# Substitutions in a minibinder against RimM

The target is ribosome maturation factor RimM from Bacteroidales, a protein that helps assemble the small ribosomal subunit.

Target sequence: MITLDRLTPIGRLGKPHGINGEINAYLDVDIDIDSLKRIILMIDGIYVPFFIASMRQKRSDTFIMALDDINNEREAAELTNHPLYVLTSDNVIAEDDIDEDDRGLYASDLIGFTVIDDATRQTVGEITDINDSTENVLFVVATPSSATVYLPVADEFITEIDTDRRILRMNLPEGILDL

Starting minibinder, 94 residues: PSEEEIEENKRIRLKKTLEKVAKAIIQVAEDIISGKIDTDQMVQEEFNVIEAKVEHMFKKGKLEGIKEVLAIVKIFKKLVFKLLKKQQKLNANQ

Predicted structure:
């Protein structure tokens, strides 16, 4: 029996595409399409696997699926608007989803992180905001004394990002904390 | 359609369902031999999928005997786990 705690939602099904049982799929999670072999739908109180016969991209987040055992428009229409799941154990979701399209890891994702000066091993403070109103993007960092420091958002100063511990290590030039 | 035709159509659907189940079980065994499946968790998940599909096809086809079919699937699951253990032992001796 497939239970919800084994499933990851990835989007939803739409309307039939054509007369041969193909169906539109709208994905809202970054999926390794080459690894995607089956989807799961809730039908009549049970989670049911459907194997993918073929899949092609229509737009950046829109696909056309052919499913085994779905052979005509009427059968495809019965699946319209179903939430689309995958087995979490199939590992088809990109584990590192911070590289979504052209967006990568944003500076704003680091709000709440503790900044550590890598040279001194001392805590600088917590990132509370990003100042992007100028040409140079800056971390807004609250120190333990409640003073504010501004640190450059630049790869050459970042030595480590630890997302599990919410720590940002920076190798800061001498004197930058005096600005 | 006569009652005889309805019962014959149910037998055809049952046969097709059992053929798909058998093919799925054989595929798990082949994947173990090829190394695509090499953990207990992977085998268990494949049989969870097979069982869910059996439940759906029996409900959709209004077929009887699901308890007996699931019992047979459970027997084959034990055999497939035995194959996995044998394959893991062979790989460990490499």
């Amino acid at each position: 029996m497939i239970t919800l705690d084994r499933l990851t939602p990835i989007g939803r099904l739409g309307k039939p595409h054509g007369i041969n049982g193909e169906i539109n799929a709208y994905l809202d999670v970054d999926i390794d399409i080459d690894s995607l072999k089956r989807i799961i739908l809730m039908i009549d109180g049970i989670y049911v696997p459907f194997f993918i016969a073929s899949m092609r991209q229509k737009r950046s987040d829109t696909f056309i699926m052919a499913l085994d055992d779905i052979n005509n428009e009427r059968e495809a229409a019965e699946l319209t608007n179903h939430p689309l799941y995958v087995l979490t154990s199939d590992n088809v979701i990109a584990e590192d989803d911070i590289d979504e399209d052209d967006r990568g890891l944003y500076a704003s994702d680091l709000i709440g992180f503790t900044v550590i000066d890598d040279a001194t091993r001392q805590t600088v403070g917590e990132i509370t905001d990003i100042n992007d109103s100028t040409e140079n993007v800056l971390f807004v960092v609250a120190t333990p004394s409640s003073a504010t420091v501004y640190l450059p958002v630049a790869d050459e100063f970042i030595t480590e990002i630890d997302t599990d511990r919410r720590i940002l290590r920076m190798n800061l030039p001498e004197g930058i904390l005096d600005l | 359609p006569s009652e005889e035709e309805i019962e014959e159509n149910k037998r055809i659907r049952l046969k097709k369902t059992l053929e798909k189940v058998a093919k799925a079980i054989i595929q798990v065994a082949e994947d173990i031999i090829s190394g695509k499946i090499d953990t207990d968790q992977m085998v268990q998940e494949e049989f969870n999928v097979i069982e869910a599909k059996v439940e759906h096809m029996f409900k959709k086809g209004k077929l009887e005997g699901i308890k007996e079919v699931l019992a047979i699937v459970k027997i084959f699951k034990k055999l497939v786990f035995k194959l996995l253990k044998k394959q893991q032992k062979l790989n460990a001796n490499q």

The site on RimM includes a nonpolar patch of strand residues: V48, P49, F51 and L87. Around it lie the N-terminal M1 and I2, the basic R6 and R38, and the acidic D44, D68, D69, E75 and D90. The binder meets this surface mainly with helix 2, with a smaller contribution from helix 1.

All complexes here are computed models, and all binding outcomes are predictions rather than measurements. Each candidate is made from, and compared with, the best design so far, called the parent sequence.

## 1. Candidate N48S/E55Q

Both substitutions sit on binder helix 2, where N48 grazes target M1, I2 and R6, and E55 just reaches target I46. N48S/E55Q is predicted to be a poorer binder than the parent sequence and is set aside. The candidate has no reliable placement on RimM, so contacts cannot explain the loss or assign it to either substitution.

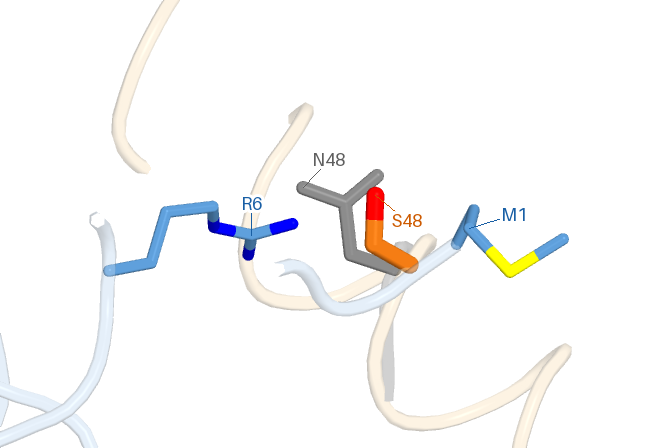
N48S near target M1 and R6, with the old side chain gray, the new one orange and target residues blue. Only one of the repeated predictions is pictured each time, with dashes for its possible hydrogen bonds; the text goes by what most predictions agree on, which may be fewer bonds.

## 2. Candidate K53Y

On helix 2, binder K53 rests against target P49 and hydrogen-bonds to its backbone. The computed binding outlook for K53Y is strongly positive, and the substitution is carried forward.

The tyrosine lies against target P49 and F51 and hydrogen-bonds to D69. Binder K20 moves its salt bridge from target D69 to D68 and now meets F51, which binder V49 leaves. Tyrosine probably suits this spot because its ring covers nonpolar surface while its hydroxyl reaches the acidic rim.

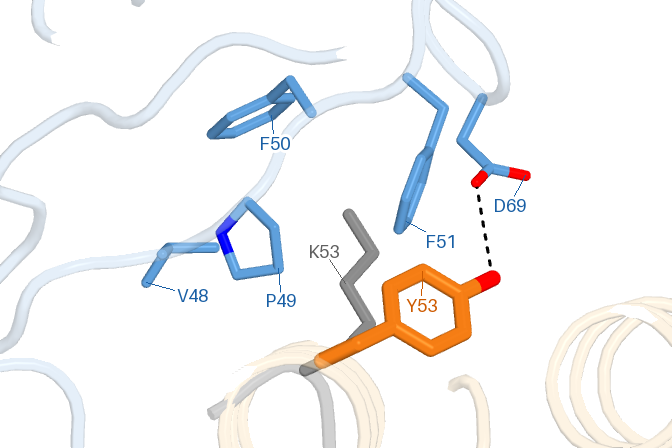
K53Y with target V48, P49, F50, F51 and D69.

## 3. Candidate N48F

Binder N48 has only glancing contact with target M1 and I2. The predicted effect of N48F on binding is unfavorable, so asparagine stays. The ring does settle against target M1, and binder Q41 and A52 gain contacts with target R6 and P49, respectively. These added contacts do not explain the decline.

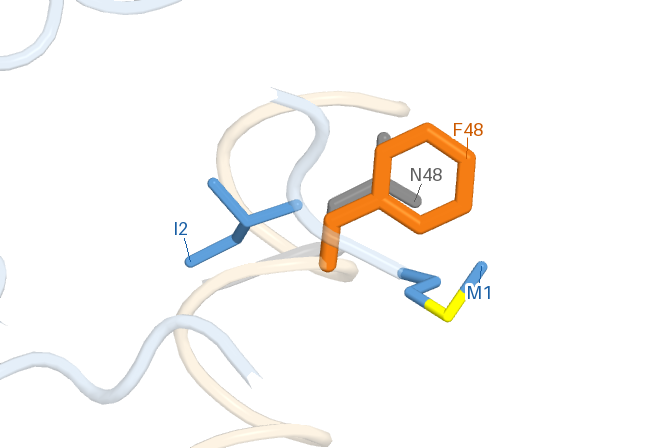
N48F beside target M1 and I2.

## 4. Candidate E45H

Binder E45, on helix 2, forms a salt bridge with target R6, leans on L87 and hydrogen-bonds to S89. The predicted affinity with E45H falls far below that of the parent sequence, which is retained. No dependable bound arrangement emerges. A mostly neutral histidine presumably cannot replace a carboxylate as the partner of target R6.

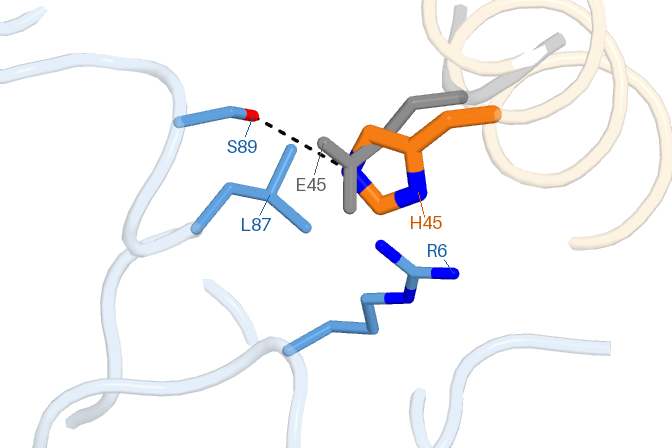
E45H with target R6, L87 and S89.

## 5. Candidate A52P/Y53E

In helix 2, binder A52 touches target I2, while binder Y53 covers target P49 and F51 and bonds to D69. A52P/Y53E is expected to bind far more weakly than the parent sequence and is dropped.

Its position on the target is uncertain. Proline may distort the helix, and glutamate puts a charge where a ring covered nonpolar surface. Either could account for the loss.

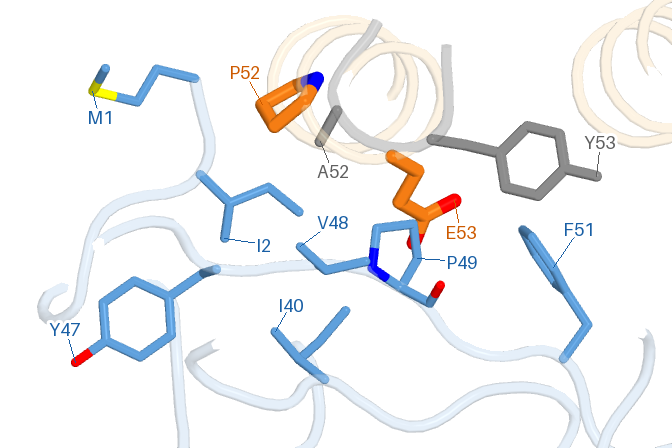
A52P/Y53E laid onto the pose of the parent sequence, with target M1, I2, I40, Y47, V48, P49 and F51.

## 6. Candidate K62R

K62, in a binder loop, skims target D69 and E75. The modelled binding outlook for K62R is neutral, and the parent sequence keeps lysine. Arginine hydrogen-bonds to the backbone of target D69 and pairs with E75, while binder V49 loses contact with target L87. The changes may offset each other, or an ion pair at the edge of the site may be worth little.

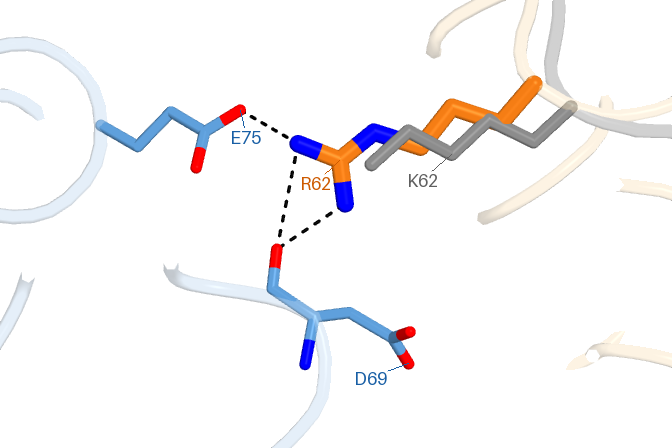
K62R near target D69 and E75.

## 7. Candidate Q41M/E46L

On helix 2, binder Q41 brushes target R6, and binder E46 forms a salt bridge with target R38 close to the like-charged D90. The computed effect of Q41M/E46L on binding is strongly unfavorable, and neither substitution is kept.

Methionine still only brushes target R6, and leucine scarcely reaches target R38, L87 and D90, although binder A52 gains contact with target P49. The lost salt bridge is the likeliest cause, but this pair does not isolate it.

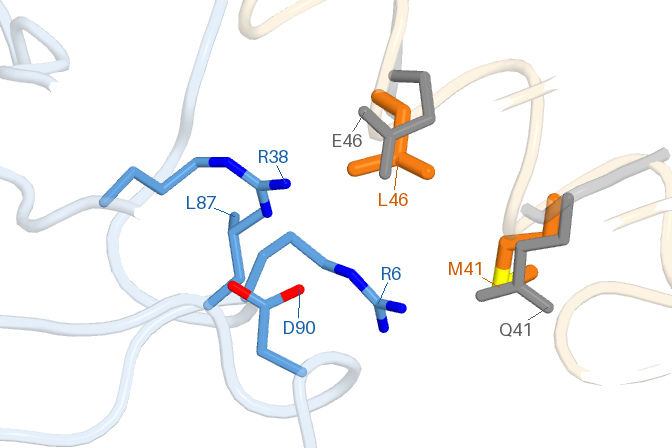
Q41M/E46L with target R6, R38, L87 and D90.

## 8. Candidate K20R

From helix 1, binder K20 lies against target F51 and D68 and forms a salt bridge with the latter. The predicted affinity with K20R exceeds that of the parent sequence, and R20 is carried forward.

Arginine keeps the F51 contact and the salt bridge. Binder K16 and K59 gain salt bridges with target D69 and D44, respectively. Binder N48 closes on target M1, while binder V49 leaves target L87. The flat, charged guanidinium group may fit better between an aromatic ring and a carboxylate, though the gains elsewhere could also contribute.

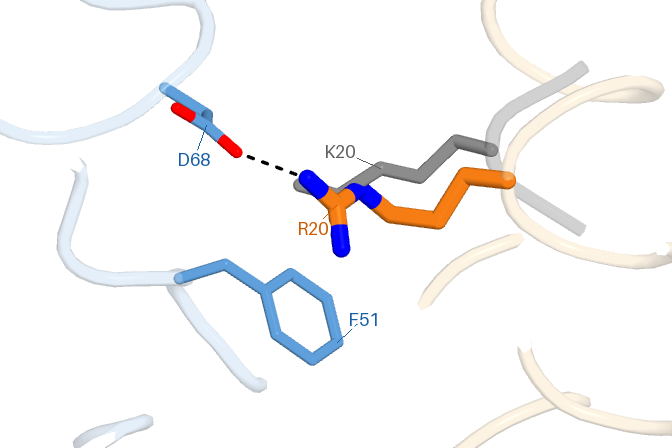
K20R beside target F51 and D68.

## 9. Candidate E46Q

Binder E46 pairs with target R38 while sitting near the negative charge of target D90. E46Q is predicted to bind less well than the parent sequence, so glutamate remains.

Glutamine hydrogen-bonds to both target residues. Binder V49 gains contact with target R38, and binder K59 loses its salt bridge to target D44. The charged pairing with R38 appears to be worth more than relief from any repulsion by D90.

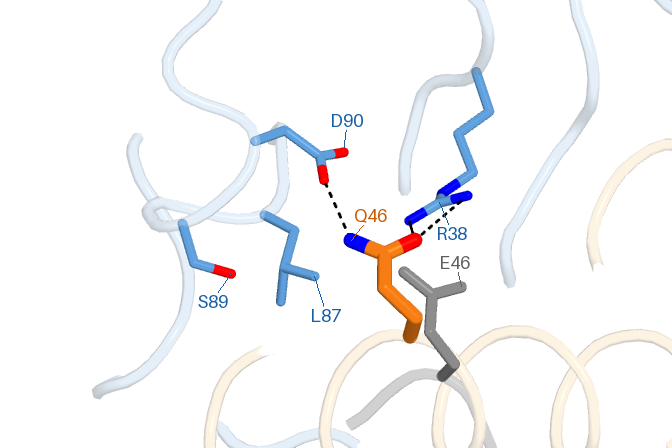
E46Q with target R38, L87, S89 and D90.

## 10. Candidate R20E

Binder R20 rests on target F51 and pairs with D68. The computed binding outlook for R20E is strongly negative, and the parent sequence stands. Glutamate makes no lasting contact with the target. It gives up both interactions and is probably repelled by the acidic loop carrying target D68 and D69.

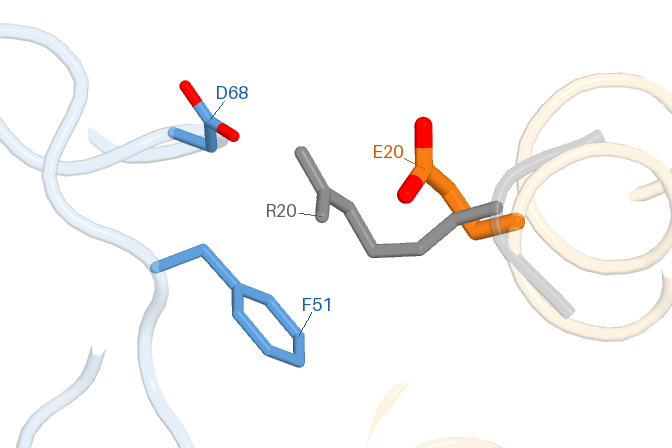
R20E near target F51 and D68.

## 11. Candidate E45D/G61H

Binder E45 engages target R6, L87 and S89, whereas binder G61, at the end of helix 2, has no stable partner. The predicted effect of E45D/G61H on binding is favorable, and both substitutions are carried forward.

Aspartate preserves the salt bridge, packing and hydrogen bond of the glutamate. Histidine lies against target D69 and hydrogen-bonds to it, and binder R13 replaces K16 as that residue's salt-bridge partner. Binder Q41 also meets target R6, and binder N48 bonds to the backbone of target M1. The benefit may come from the histidine, from a closer fit around the shorter acid, or from both.

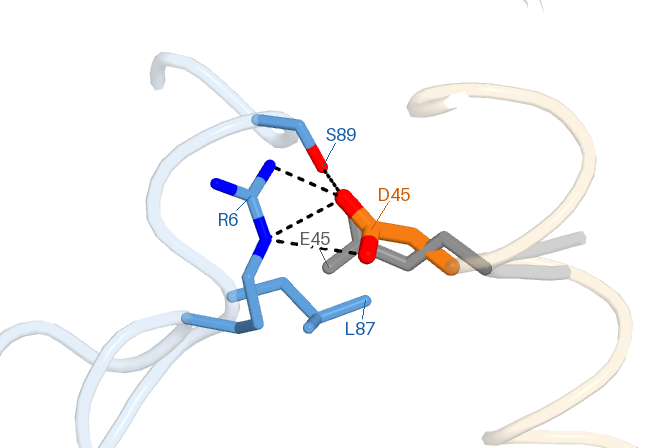
E45D with target R6, L87 and S89.

## 12. Candidate A52G

The methyl group of binder A52 sits against target I2. The modelled affinity with A52G trails that of the parent sequence, so alanine stays. Glycine only grazes target I46, Y47, V48 and P49, although binder Y53 picks up contact with P49. Removing the methyl probably costs both nonpolar packing and helix stability.

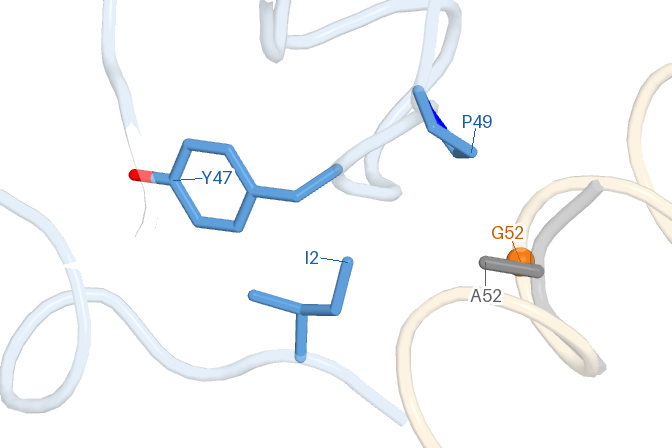
A52G near target I2, Y47 and P49.

## 13. Candidate R20Y

Binder R20 spans the ring of target F51 and the carboxylate of D68. R20Y is expected to be a weaker binder than the parent sequence and is not kept. Tyrosine retains the F51 contact but cannot form the salt bridge, which suggests that packing alone does not replace the positive charge here.

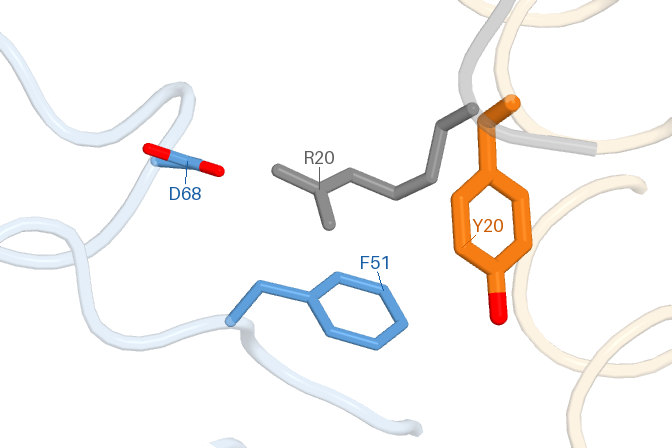
R20Y beside target F51 and D68.

## 14. Candidate N48F

In the current parent sequence, binder N48 nestles against target M1 and I2 and hydrogen-bonds to the M1 backbone. The predicted binding outlook for N48F is negative, and asparagine is retained.

Phenylalanine touches only target M1. The lost hydrogen bond may matter, but candidate 3 also fares worse with no such bond to lose. A bulky ring may simply fit poorly beside the target's N-terminus.

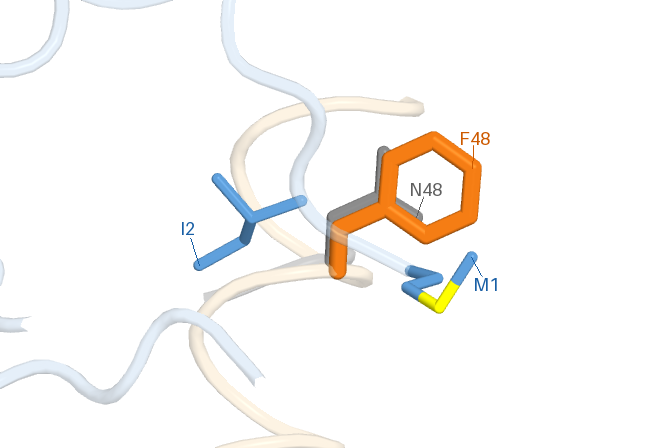
N48F with target M1 and I2.

## 15. Candidate R20S/K60A

Binder R20 contacts target F51 and D68. On helix 2, binder K60 forms salt bridges with target D69 and E75 and bonds to the D69 backbone. The computed effect of R20S/K60A on binding is unfavorable, and the pair is set aside.

Neither short side chain holds a target contact, and binder H61 loses its hydrogen bond to target D69. Binder R13 shifts to target E75 and the D69 backbone, while binder K16 pairs with D69. This rearrangement may cushion the loss, which cannot be divided between the substitutions.

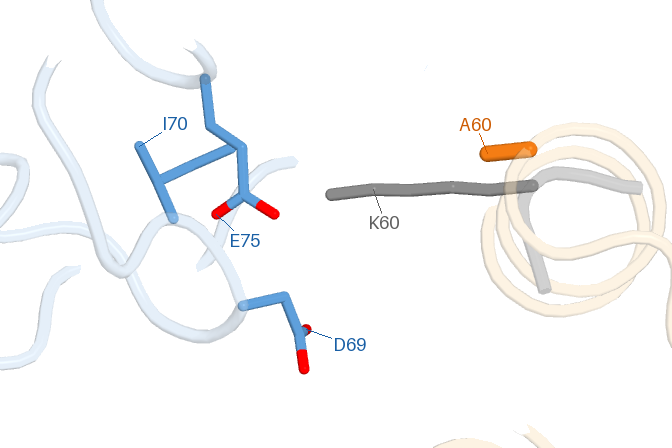
K60A near target D69, I70 and E75.

## 16. Candidate R20N/D45S

Binder R20 and D45 form salt bridges with target D68 and R6, respectively. The predicted affinity with R20N/D45S lies far below that of the parent sequence, which stays unchanged.

Asparagine hardly reaches target D68, and serine has no steady partner. Binder Q41 and N48 lose their hold on target R6 and M1, though binder R13 and H56 gain contacts with target E75 and F50. Removing both charged anchors together probably explains the size of the drop.

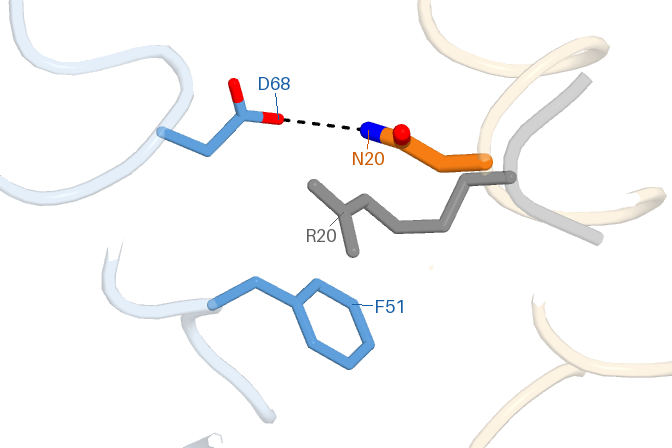
R20N beside target F51 and D68.

## The resulting design

The best design is candidate 11, which carries K20R/E45D/K53Y/G61H. It is predicted to bind far better than the starting sequence, and its interface is modelled with confidence.

Final sequence: PSEEEIEENKRIRLKKTLERVAKAIIQVAEDIISGKIDTDQMVQDEFNVIEAYVEHMFKKHKLEGIKEVLAIVKIFKKLVFKLLKKQQKLNANQ

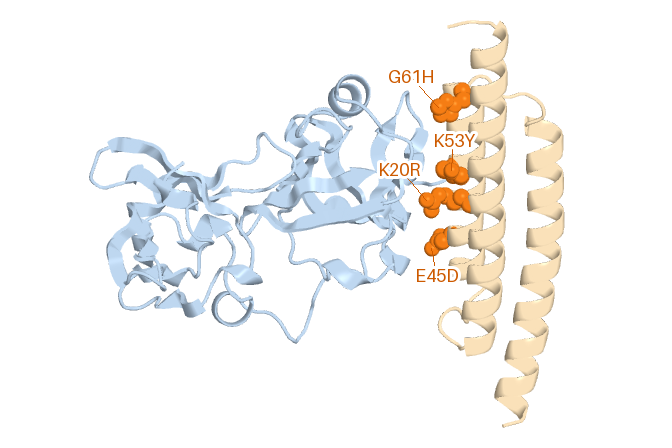
The whole final complex, with the target pale blue, the binder pale orange and side chains that differ from the start as orange spheres.

## What RimM wants from a binder

The predictions favor nonpolar packing flanked by complementary charges. At the center, they favor tyrosine at binder position 53, against target F51, and alanine at 52, against target I2. Binder V49 and H56 add packing but are not varied here.

On the basic side of the site, the models prefer acids at binder positions 45 and 46, paired with target R6 and R38. On the acidic side, they prefer arginine at binder position 20, which reaches both target F51 and D68. Binder R13, K60 and H61 gather around target D69, although R13 is never varied and the other two change only in paired substitutions. Beside the target's N-terminus, asparagine is the preferred residue among those tried at binder position 48.

The predictions argue against removing the charge at binder positions 20, 45 or 46, and especially against reversing it at 20. They also disfavor a bulky ring at 48, glycine at 52, and proline at 52 combined with an acid at 53. Extra contacts alone, as with arginine at 62, do not ensure better predicted binding.